# Fitting an antibody to acylphosphatase

An exposed strand offers backbone hydrogen bonds, but a binder must reach them among long, charged side chains. That is the problem at this site on Thermogymnomonas acidicola acylphosphatase, where a strand, a helix and nearby loops mix arginines and acids with small hydrophobic patches. All structures and binding outcomes here are computed predictions, not laboratory measurements.

Target: MGMKSYRVRFFGRVQGVNFRRSTADMARRLGVRGWVMNMPDGSVEALLQGPEERVRELVDYCRTSIRLASVTRVQLEEVEAEEFMDFTVRL

Starting antibody Fv: VH: EVQLVESGGGLVQPGGSLRLSCAASGFDLEGESFHWVRQAPGKGLEWVASIIPWFRSASYADSVKGRFTISADTSKNTAYLQMNSLRAEDTAVYYCARDPGEPGEISNHEGFAYWGQGTLVTVSS VL: DIQMTQSPSSLSASVGDRVTITCRASQSVSGNYLAWYQQKPGKAPKLLIYSTSELASGVPSRFSGSRSGTDFTLTISSLQPEDFATYYCQQYHKGNRWTFGQGTKVELK

A model of the two together, with the target as the first chain:
Amino acid sequence: MGMKSYRVRFFGRVQGVNFRRSTADMARRLGVRGWVMNMPDGSVEALLQGPEERVRELVDYCRTSIRLASVTRVQLEEVEAEEFMDFTVRL
Amino acid sequence: EVQLVESGGGLVQPGGSLRLSCAASGFDLEGESFHWVRQAPGKGLEWVASIIPWFRSASYADSVKGRFTISADTSKNTAYLQMNSLRAEDTAVYYCARDPGEPGEISNHEGFAYWGQGTLVTVSS
Amino acid sequence: DIQMTQSPSSLSASVGDRVTITCRASQSVSGNYLAWYQQKPGKAPKLLIYSTSELASGVPSRFSGSRSGTDFTLTISSLQPEDFATYYCQQYHKGNRWTFGQGTKVELK
Repeated sequence: MGMKSYRVRFFGRVQGVNFRRSTADMARRLGVRGWVMNMPDGSVEALLQGPEERVRELVDYCRTSIRLASVTRVQLEEVEAEEFMDFTVRL
Repeated sequence: EVQLVESGGGLVQPGGSLRLSCAASGFDLEGESFHWVRQAPGKGLEWVASIIPWFRSASYADSVKGRFTISADTSKNTAYLQMNSLRAEDTAVYYCARDPGEPGEISNHEGFAYWGQGTLVTVSS
Repeated sequence: DIQMTQSPSSLSASVGDRVTITCRASQSVSGNYLAWYQQKPGKAPKLLIYSTSELASGVPSRFSGSRSGTDFTLTISSLQPEDFATYYCQQYHKGNRWTFGQGTKVELK
């Protein structure tokens, strides 16, 4: 499968629990590009760019495997986006 | 109108197999979870299995792991429970259930908002 | 897995009574991933409360949920005739695993 871009929103106890750093570390290991940031409503938003299978792995990791986090809902939409060269944490 | 319809229940001997179906209708959404919950006669609710089709991931109660397999066909908005090596203690009404759905949600852990009316599985000699 | 223990197993009450049901987790849990269900004989369960304290759609405000440590509580502030039923708590666990309490039957005194 080719490269795809997804906008993803994670809800629950996802801020102040090392969520963005854990997401970024795993994204780099999987070769997923884009960014992750905290949102004013308490959620975390990410743009994830990569092969569909790698994005699926990353989203599942974020949903289930970040020890201090508790994800209750995940929203995901395929989008068109500029090409990213790395993965960054945005403030 | 949201509806969940279970089918495939019946009488089966110990060691036998049975396949349950859960057809969902009234949803225009994809990617939501399916859950199986059972209730033995006169007993409480027991979670059995869940699947989140978008992640292609399934989870099972310890009591059924290795014997039961949950699957989904999202094009038909239907989940299945394949039950093998059935035992008398598997006798129960089996309910299908689903999370609340919003456009764009692929996972929701806030509870089971939708339930079918159940299908009876009896495992007896 | 975390075990969920409800108390009492059954109770008798009159219309108008305040009813409290407790669900205790066998170990400390993070987050508010507890739901409450009502079930009447011959019917599927109905979601009442999710995320410990959030009322599900269409559920009367006499139902409420709360938490103290590992104890989760369902309260019915003024019992109505339609509230005689069995109540279950349910906990979500990481890895998409779920546990129900054993149930509490609320009967007419």

Numbering runs sequentially along each chain. Every candidate is made from and compared with the current lead, initially this Fv.

1. What do heavy-chain E105Q/I106W and light-chain N96W do? The glutamate salt-bridges target R73, the isoleucine touches V74 and L76, and the asparagine grazes R63. Result: Predicted affinity is higher, and this becomes the current lead. The salt bridge goes, heavy-chain W106 keeps the backbone bond to target V74, and light-chain W96 rests against target R63 and T72 while hydrogen-bonding to V71's backbone. Added aromatic surface may explain the gain.

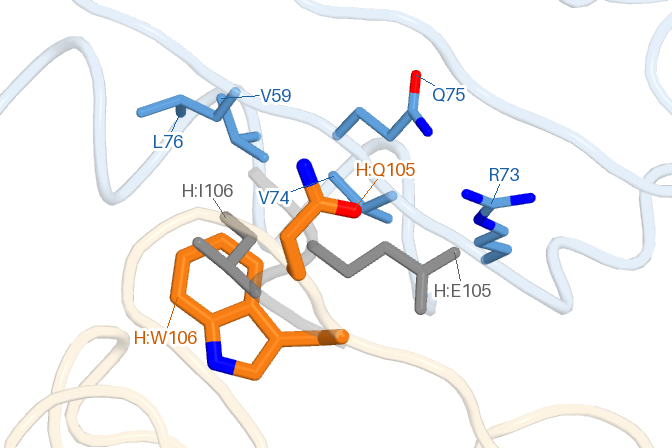
Heavy-chain I106W/E105Q near target R73, V74 and Q75, with old side chains gray, new ones orange and target residues blue. Dashes in these pictures mark polar contacts in a single prediction; the text goes by what most predictions agree on, which may be fewer bonds.

2. What about heavy-chain H109D with light-chain S30Y? The histidine brushes target T72, and the serine has no lasting contact. Result: The candidate ranks far better, and both mutations carry forward. The aspartate remains peripheral, while the tyrosine lies against target G12 and R13 and hydrogen-bonds to their backbones, plausibly adding an anchor.

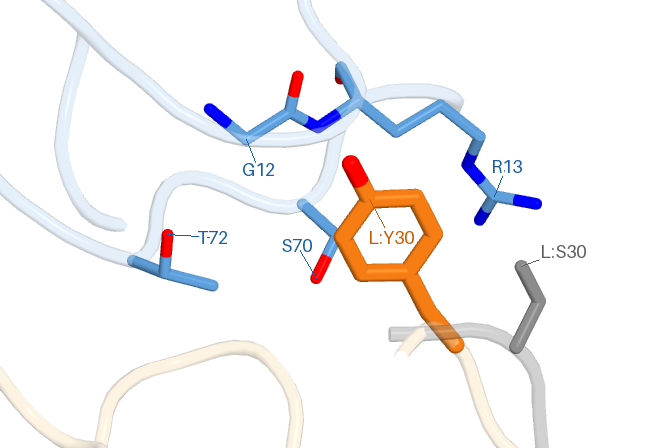
Light-chain S30Y near target G12 and R13.

3. How does heavy-chain R56L/S57D/S107I fare? The arginine sits near target R56, heavy-chain S57 hydrogen-bonds to target D60 and R63, and heavy-chain S107 touches target R73. Result: It ranks far worse. No reliable binding geometry emerges, though an aspartate beside target D60 could be repelled.

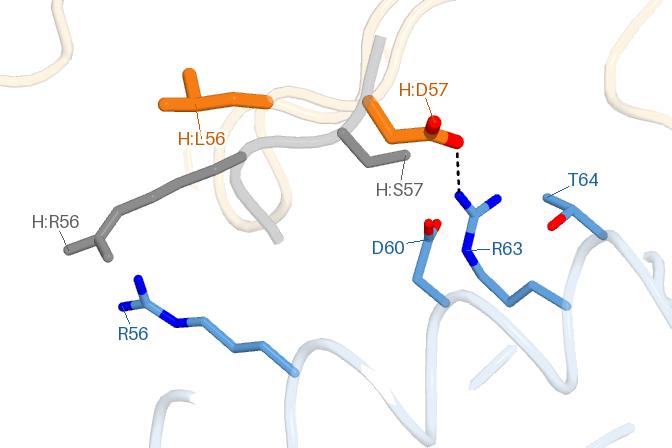
Heavy-chain S57D/R56L near target R56, D60 and R63.

4. What follows from heavy-chain W54S/N108S? The tryptophan covers target Y6, R56 and L76, and the asparagine pairs with T72's backbone. Result: Predicted affinity is far lower. The antibody's placement becomes uncertain, perhaps because serine cannot replace the large ring.

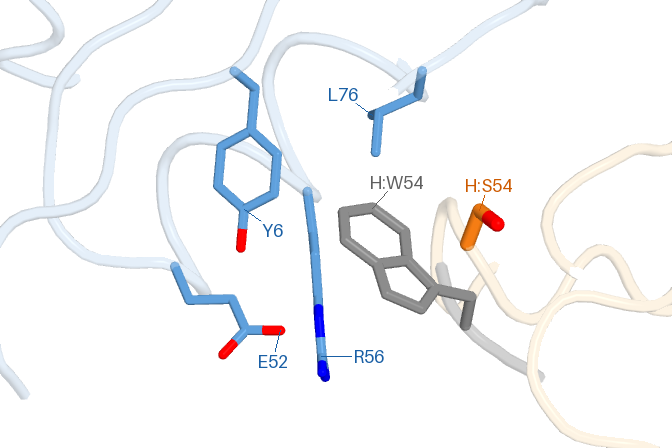
Heavy-chain W54S, overlaid on the earlier pose, near target Y6, R56 and L76.

5. What if heavy-chain Q105E/W106I restores the starting residues? The glutamine hydrogen-bonds to target Q75, and the tryptophan rests on V74. Result: This ranks far worse. The salt bridge to target R73 returns, but packing on V74 goes, as do light-chain Y30's hydrogen bonds. The charge pair apparently cannot compensate.

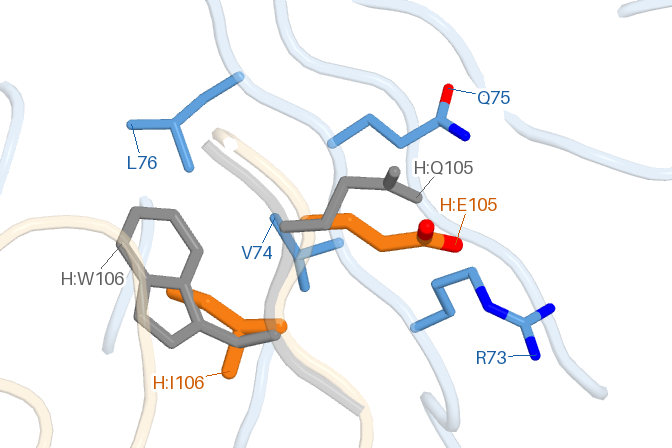
Heavy-chain Q105E/W106I near target R73, V74 and Q75.

6. How do heavy-chain Q105M/D109I and light-chain Y30W compare? The glutamine bonds to target Q75, the aspartate skims T72, and the tyrosine bonds to G12 and R13. Result: Predicted affinity is much lower. Each replacement packs against the target, but those hydrogen bonds vanish, suggesting that nonpolar contact is a poor substitute.

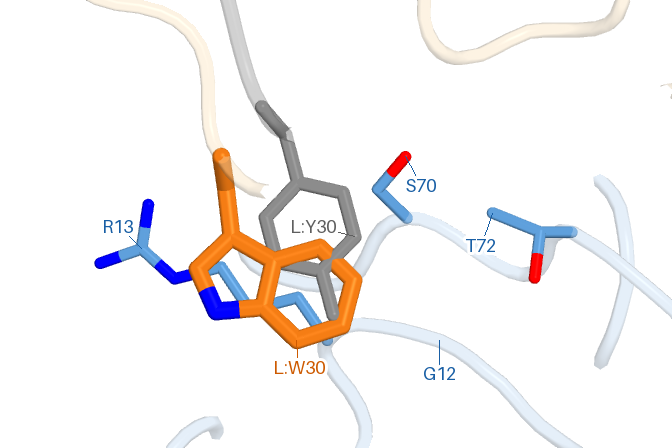
Light-chain Y30W near target G12 and R13.

7. What happens with heavy-chain I52E and light-chain K94R? The isoleucine leans on target R63, and the lysine hydrogen-bonds to R67's backbone. Result: The pair ranks worse. Glutamate hardly reaches target R63 despite their opposite charges, and the new arginine touches R67 without that bond. Either loss could matter.

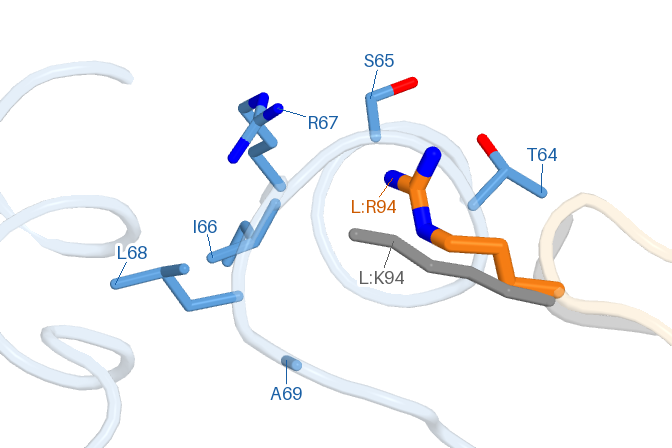
Light-chain K94R near target I66, R67 and A69.

8. Where do heavy-chain Q105W/N108Y and light-chain Y30D land? The original residues hydrogen-bond to target Q75, T72 and the G12–R13 backbone, respectively. Result: Predicted affinity is far lower. The new tyrosine bonds to target R63 and the aspartate salt-bridges R13, but the bonds to Q75 and the G12–R13 backbone disappear, along with light-chain W96's bond to target V71. These losses seem to outweigh the gains.

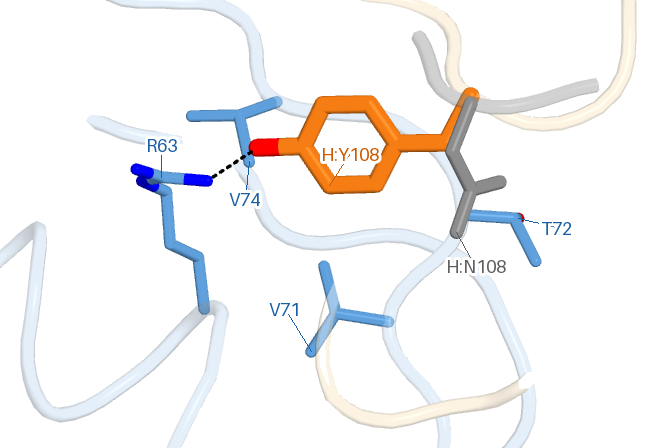
Heavy-chain N108Y near target R63, V71 and T72.

9. What comes of heavy-chain F55T with light-chain W96D? The phenylalanine lies against target R56, V59 and D60, and the tryptophan against R63, V71 and T72. Result: The candidate ranks far worse. The complex cannot be modelled with confidence, possibly because both rings help seat the antibody.

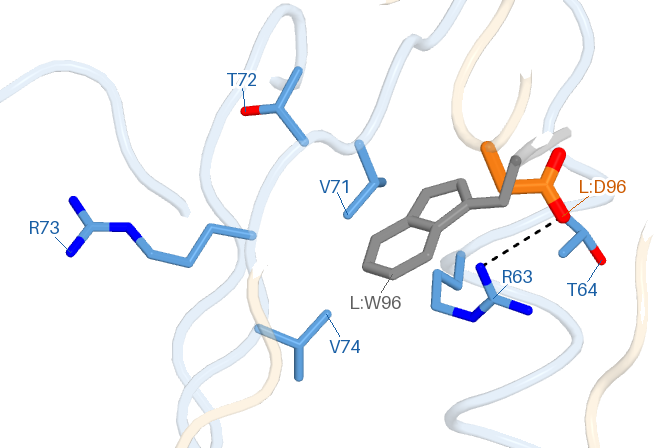
Light-chain W96D near target R63, V71 and T72.

10. And light-chain W96D with heavy-chain S57R/W106I? The light-chain tryptophan spans target R63, V71 and T72, the serine bonds to D60 and R63, and the heavy-chain tryptophan touches V74. Result: Predicted affinity is lower. The new arginine salt-bridges target D60 but approaches R63, while the aspartate does the reverse. Repulsion and lost aromatic packing probably offset the attraction.

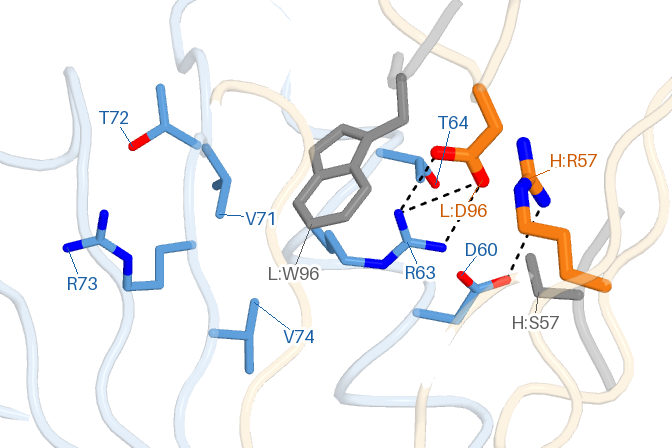
Light-chain W96D and heavy-chain S57R near target D60 and R63.

11. What do heavy-chain S107Q and light-chain Y92S change? The serine contacts target R73, and the tyrosine contacts T72. Result: This ranks better and becomes the current lead. Glutamine still touches target R73, while the new serine makes no stable contact, so the contacts do not explain the gain.

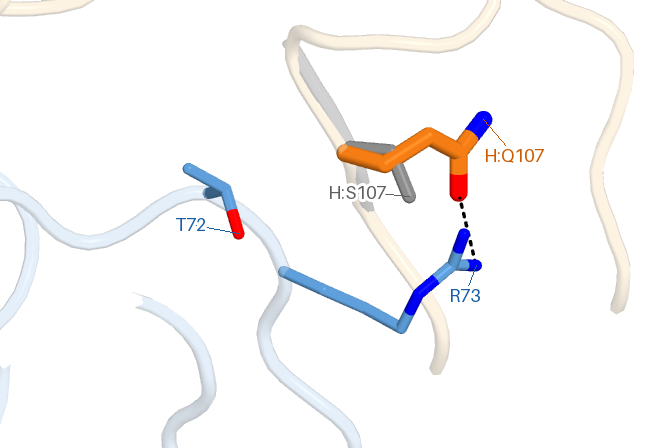
Heavy-chain S107Q near target T72 and R73.

12. How about heavy-chain W54Y/G104R with light-chain G95F? The tryptophan covers target Y6, R56 and L76, the heavy-chain glycine pairs with L76's backbone, and the light-chain glycine grazes T64. Result: Predicted affinity is much lower. No dependable arrangement is found. Replacing the glycines may crowd or distort the loops, and the smaller ring may contribute.

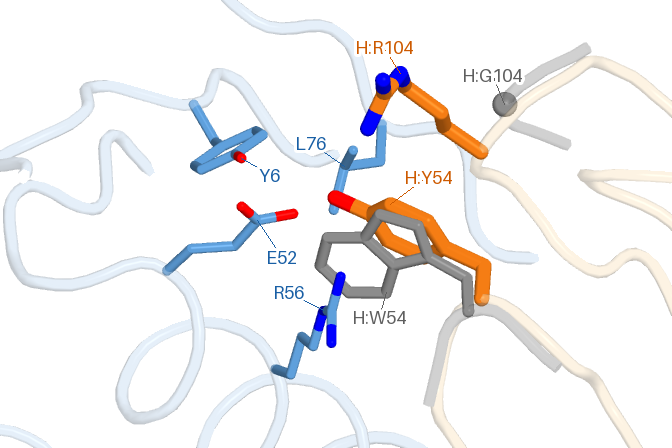
Heavy-chain W54Y/G104R, overlaid on the earlier pose, near target Y6, R56 and L76.

13. What is the effect of heavy-chain E110S with light-chain W96N? The glutamate has no steady partner, while the tryptophan contacts target R63, V71 and T72. Result: It ranks far worse. Asparagine touches target T64 instead, and the bond to V71's backbone goes. Heavy-chain aromatics pick up contacts with target R63 and V71, apparently without making up the loss.

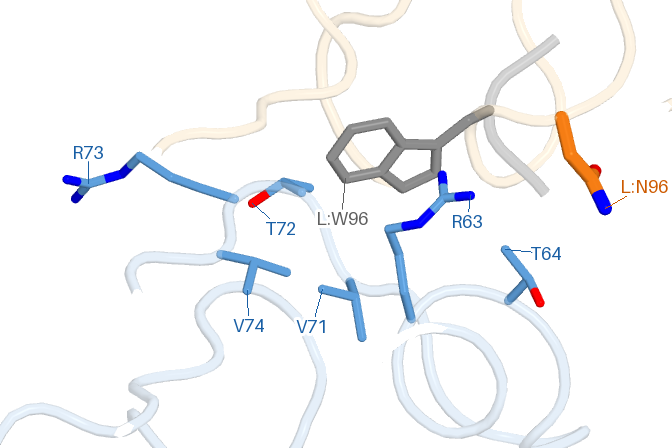
Light-chain W96N near target R63, T64 and V71.

14. How does heavy-chain I52D/G101S do? The isoleucine rests against target R63, and the glycine has no regular contact. Result: Predicted affinity is far lower. The binding mode is unresolved, leaving lost packing and altered loop shape as possible causes.

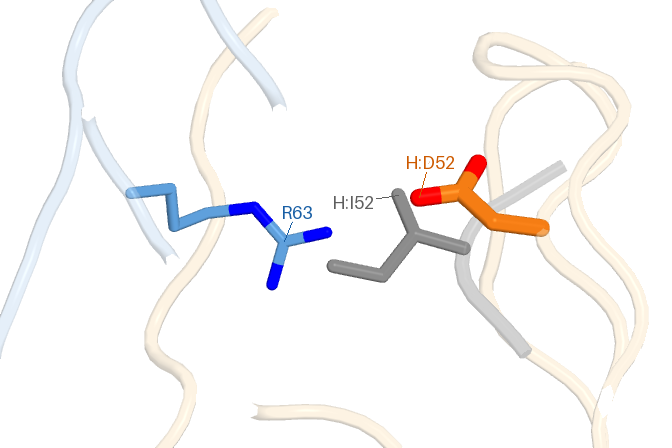
Heavy-chain I52D near target R63.

15. What about heavy-chain W106I with light-chain H93N? The tryptophan now touches target V74 and L76, while the histidine makes no consistent contact. Result: The pair ranks far worse. Isoleucine retains the backbone bond to target V74 but loses the packing, suggesting that the bond alone is not enough.

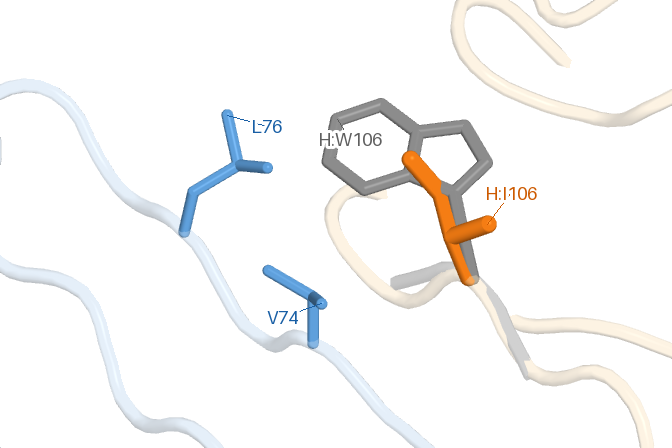
Heavy-chain W106I near target V74 and L76.

16. What happens with heavy-chain I52G/G104S and light-chain Y30N? The isoleucine meets target R63, the glycine bonds to L76, and the tyrosine contacts G12, R13 and T72. Result: Predicted affinity is much lower. The antibody has no trustworthy placement, perhaps because both chains give up packing surface.

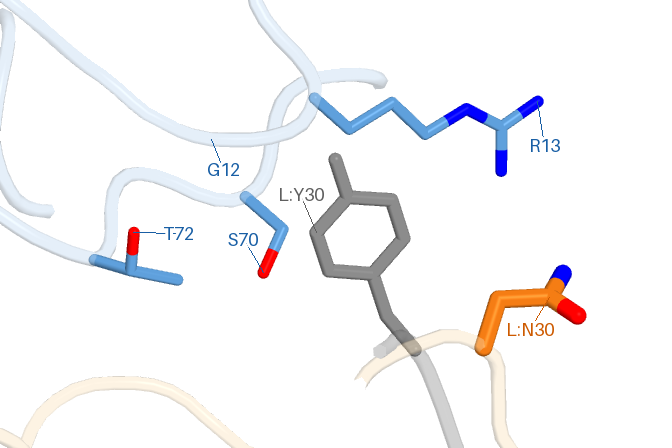
Light-chain Y30N, overlaid on the earlier pose, near target G12, R13 and T72.

17. Where does heavy-chain R56T/G104S/W106I rank? The arginine salt-bridges target E53 near target R56, the glycine bonds to L76, and the tryptophan covers V74 and L76. Result: It ranks far worse. The strand's backbone bonds survive, but the salt bridge and packing on target V74 do not, which may account for the drop.

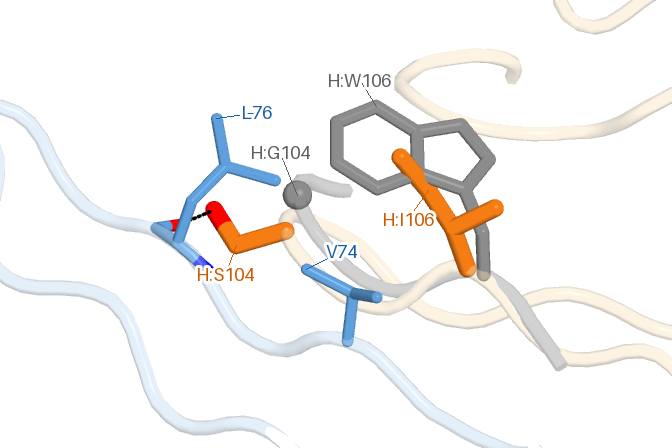
Heavy-chain W106I/G104S near target V74 and L76.

18. What does heavy-chain G31V/W106I do? The glycine has no persistent target contact, and the tryptophan lies against target V74 and L76. Result: Predicted affinity is far lower. Valine finds no partner, and isoleucine keeps only the backbone bond. Lost tryptophan packing is the likely cause, although W106I is never tested alone.

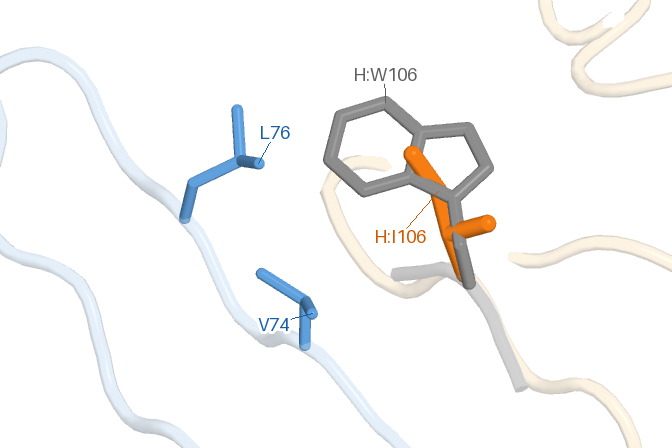
Heavy-chain W106I beside target V74 and L76.

Candidate 11 is the best overall, with a confidently modelled interface and far higher predicted affinity than the start. It carries heavy-chain E105Q/I106W/S107Q/H109D and light-chain S30Y/Y92S/N96W.

Final design: VH: EVQLVESGGGLVQPGGSLRLSCAASGFDLEGESFHWVRQAPGKGLEWVASIIPWFRSASYADSVKGRFTISADTSKNTAYLQMNSLRAEDTAVYYCARDPGEPGQWQNDEGFAYWGQGTLVTVSS VL: DIQMTQSPSSLSASVGDRVTITCRASQSVYGNYLAWYQQKPGKAPKLLIYSTSELASGVPSRFSGSRSGTDFTLTISSLQPEDFATYYCQQSHKGWRWTFGQGTKVELK

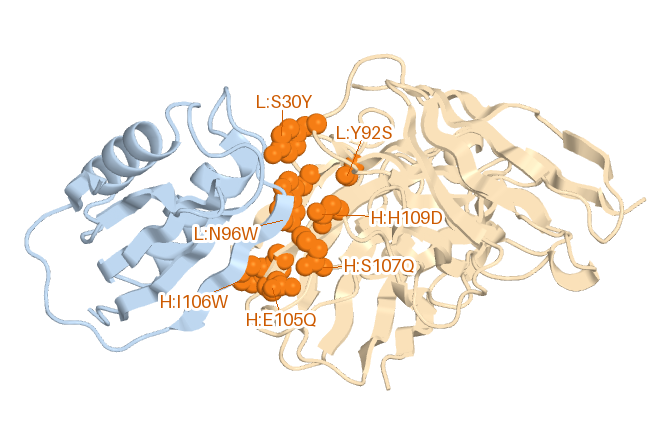
The final complex, with the target pale blue, the binder pale orange and side chains that differ from the start as orange spheres.

The predictions favor a binder that pairs with the target's backbone and surrounds those bonds with aromatic packing, though grouped mutations leave individual roles inferred. Heavy-chain G104, W106 and N108 pair with target L76, V74 and T72, with a large ring favored at heavy-chain 106 and a neutral amide at 105 bonding to target Q75. Along the helix, hydrophobic heavy-chain I52, W54 and F55 supply packing, while small, polar heavy-chain S57 bridges target D60 and R63. Light-chain Y30 and W96 each combine a ring with hydrogen bonding to the target backbone, and light-chain K94 bonds to the loop around target R67.

The predictions disfavor shrinking these aromatics, trading hydrogen bonds for bulk, and sacrificing packing for salt bridges. Despite the target's many arginines, every candidate that adds a salt bridge to one at a mutated position ranks worse.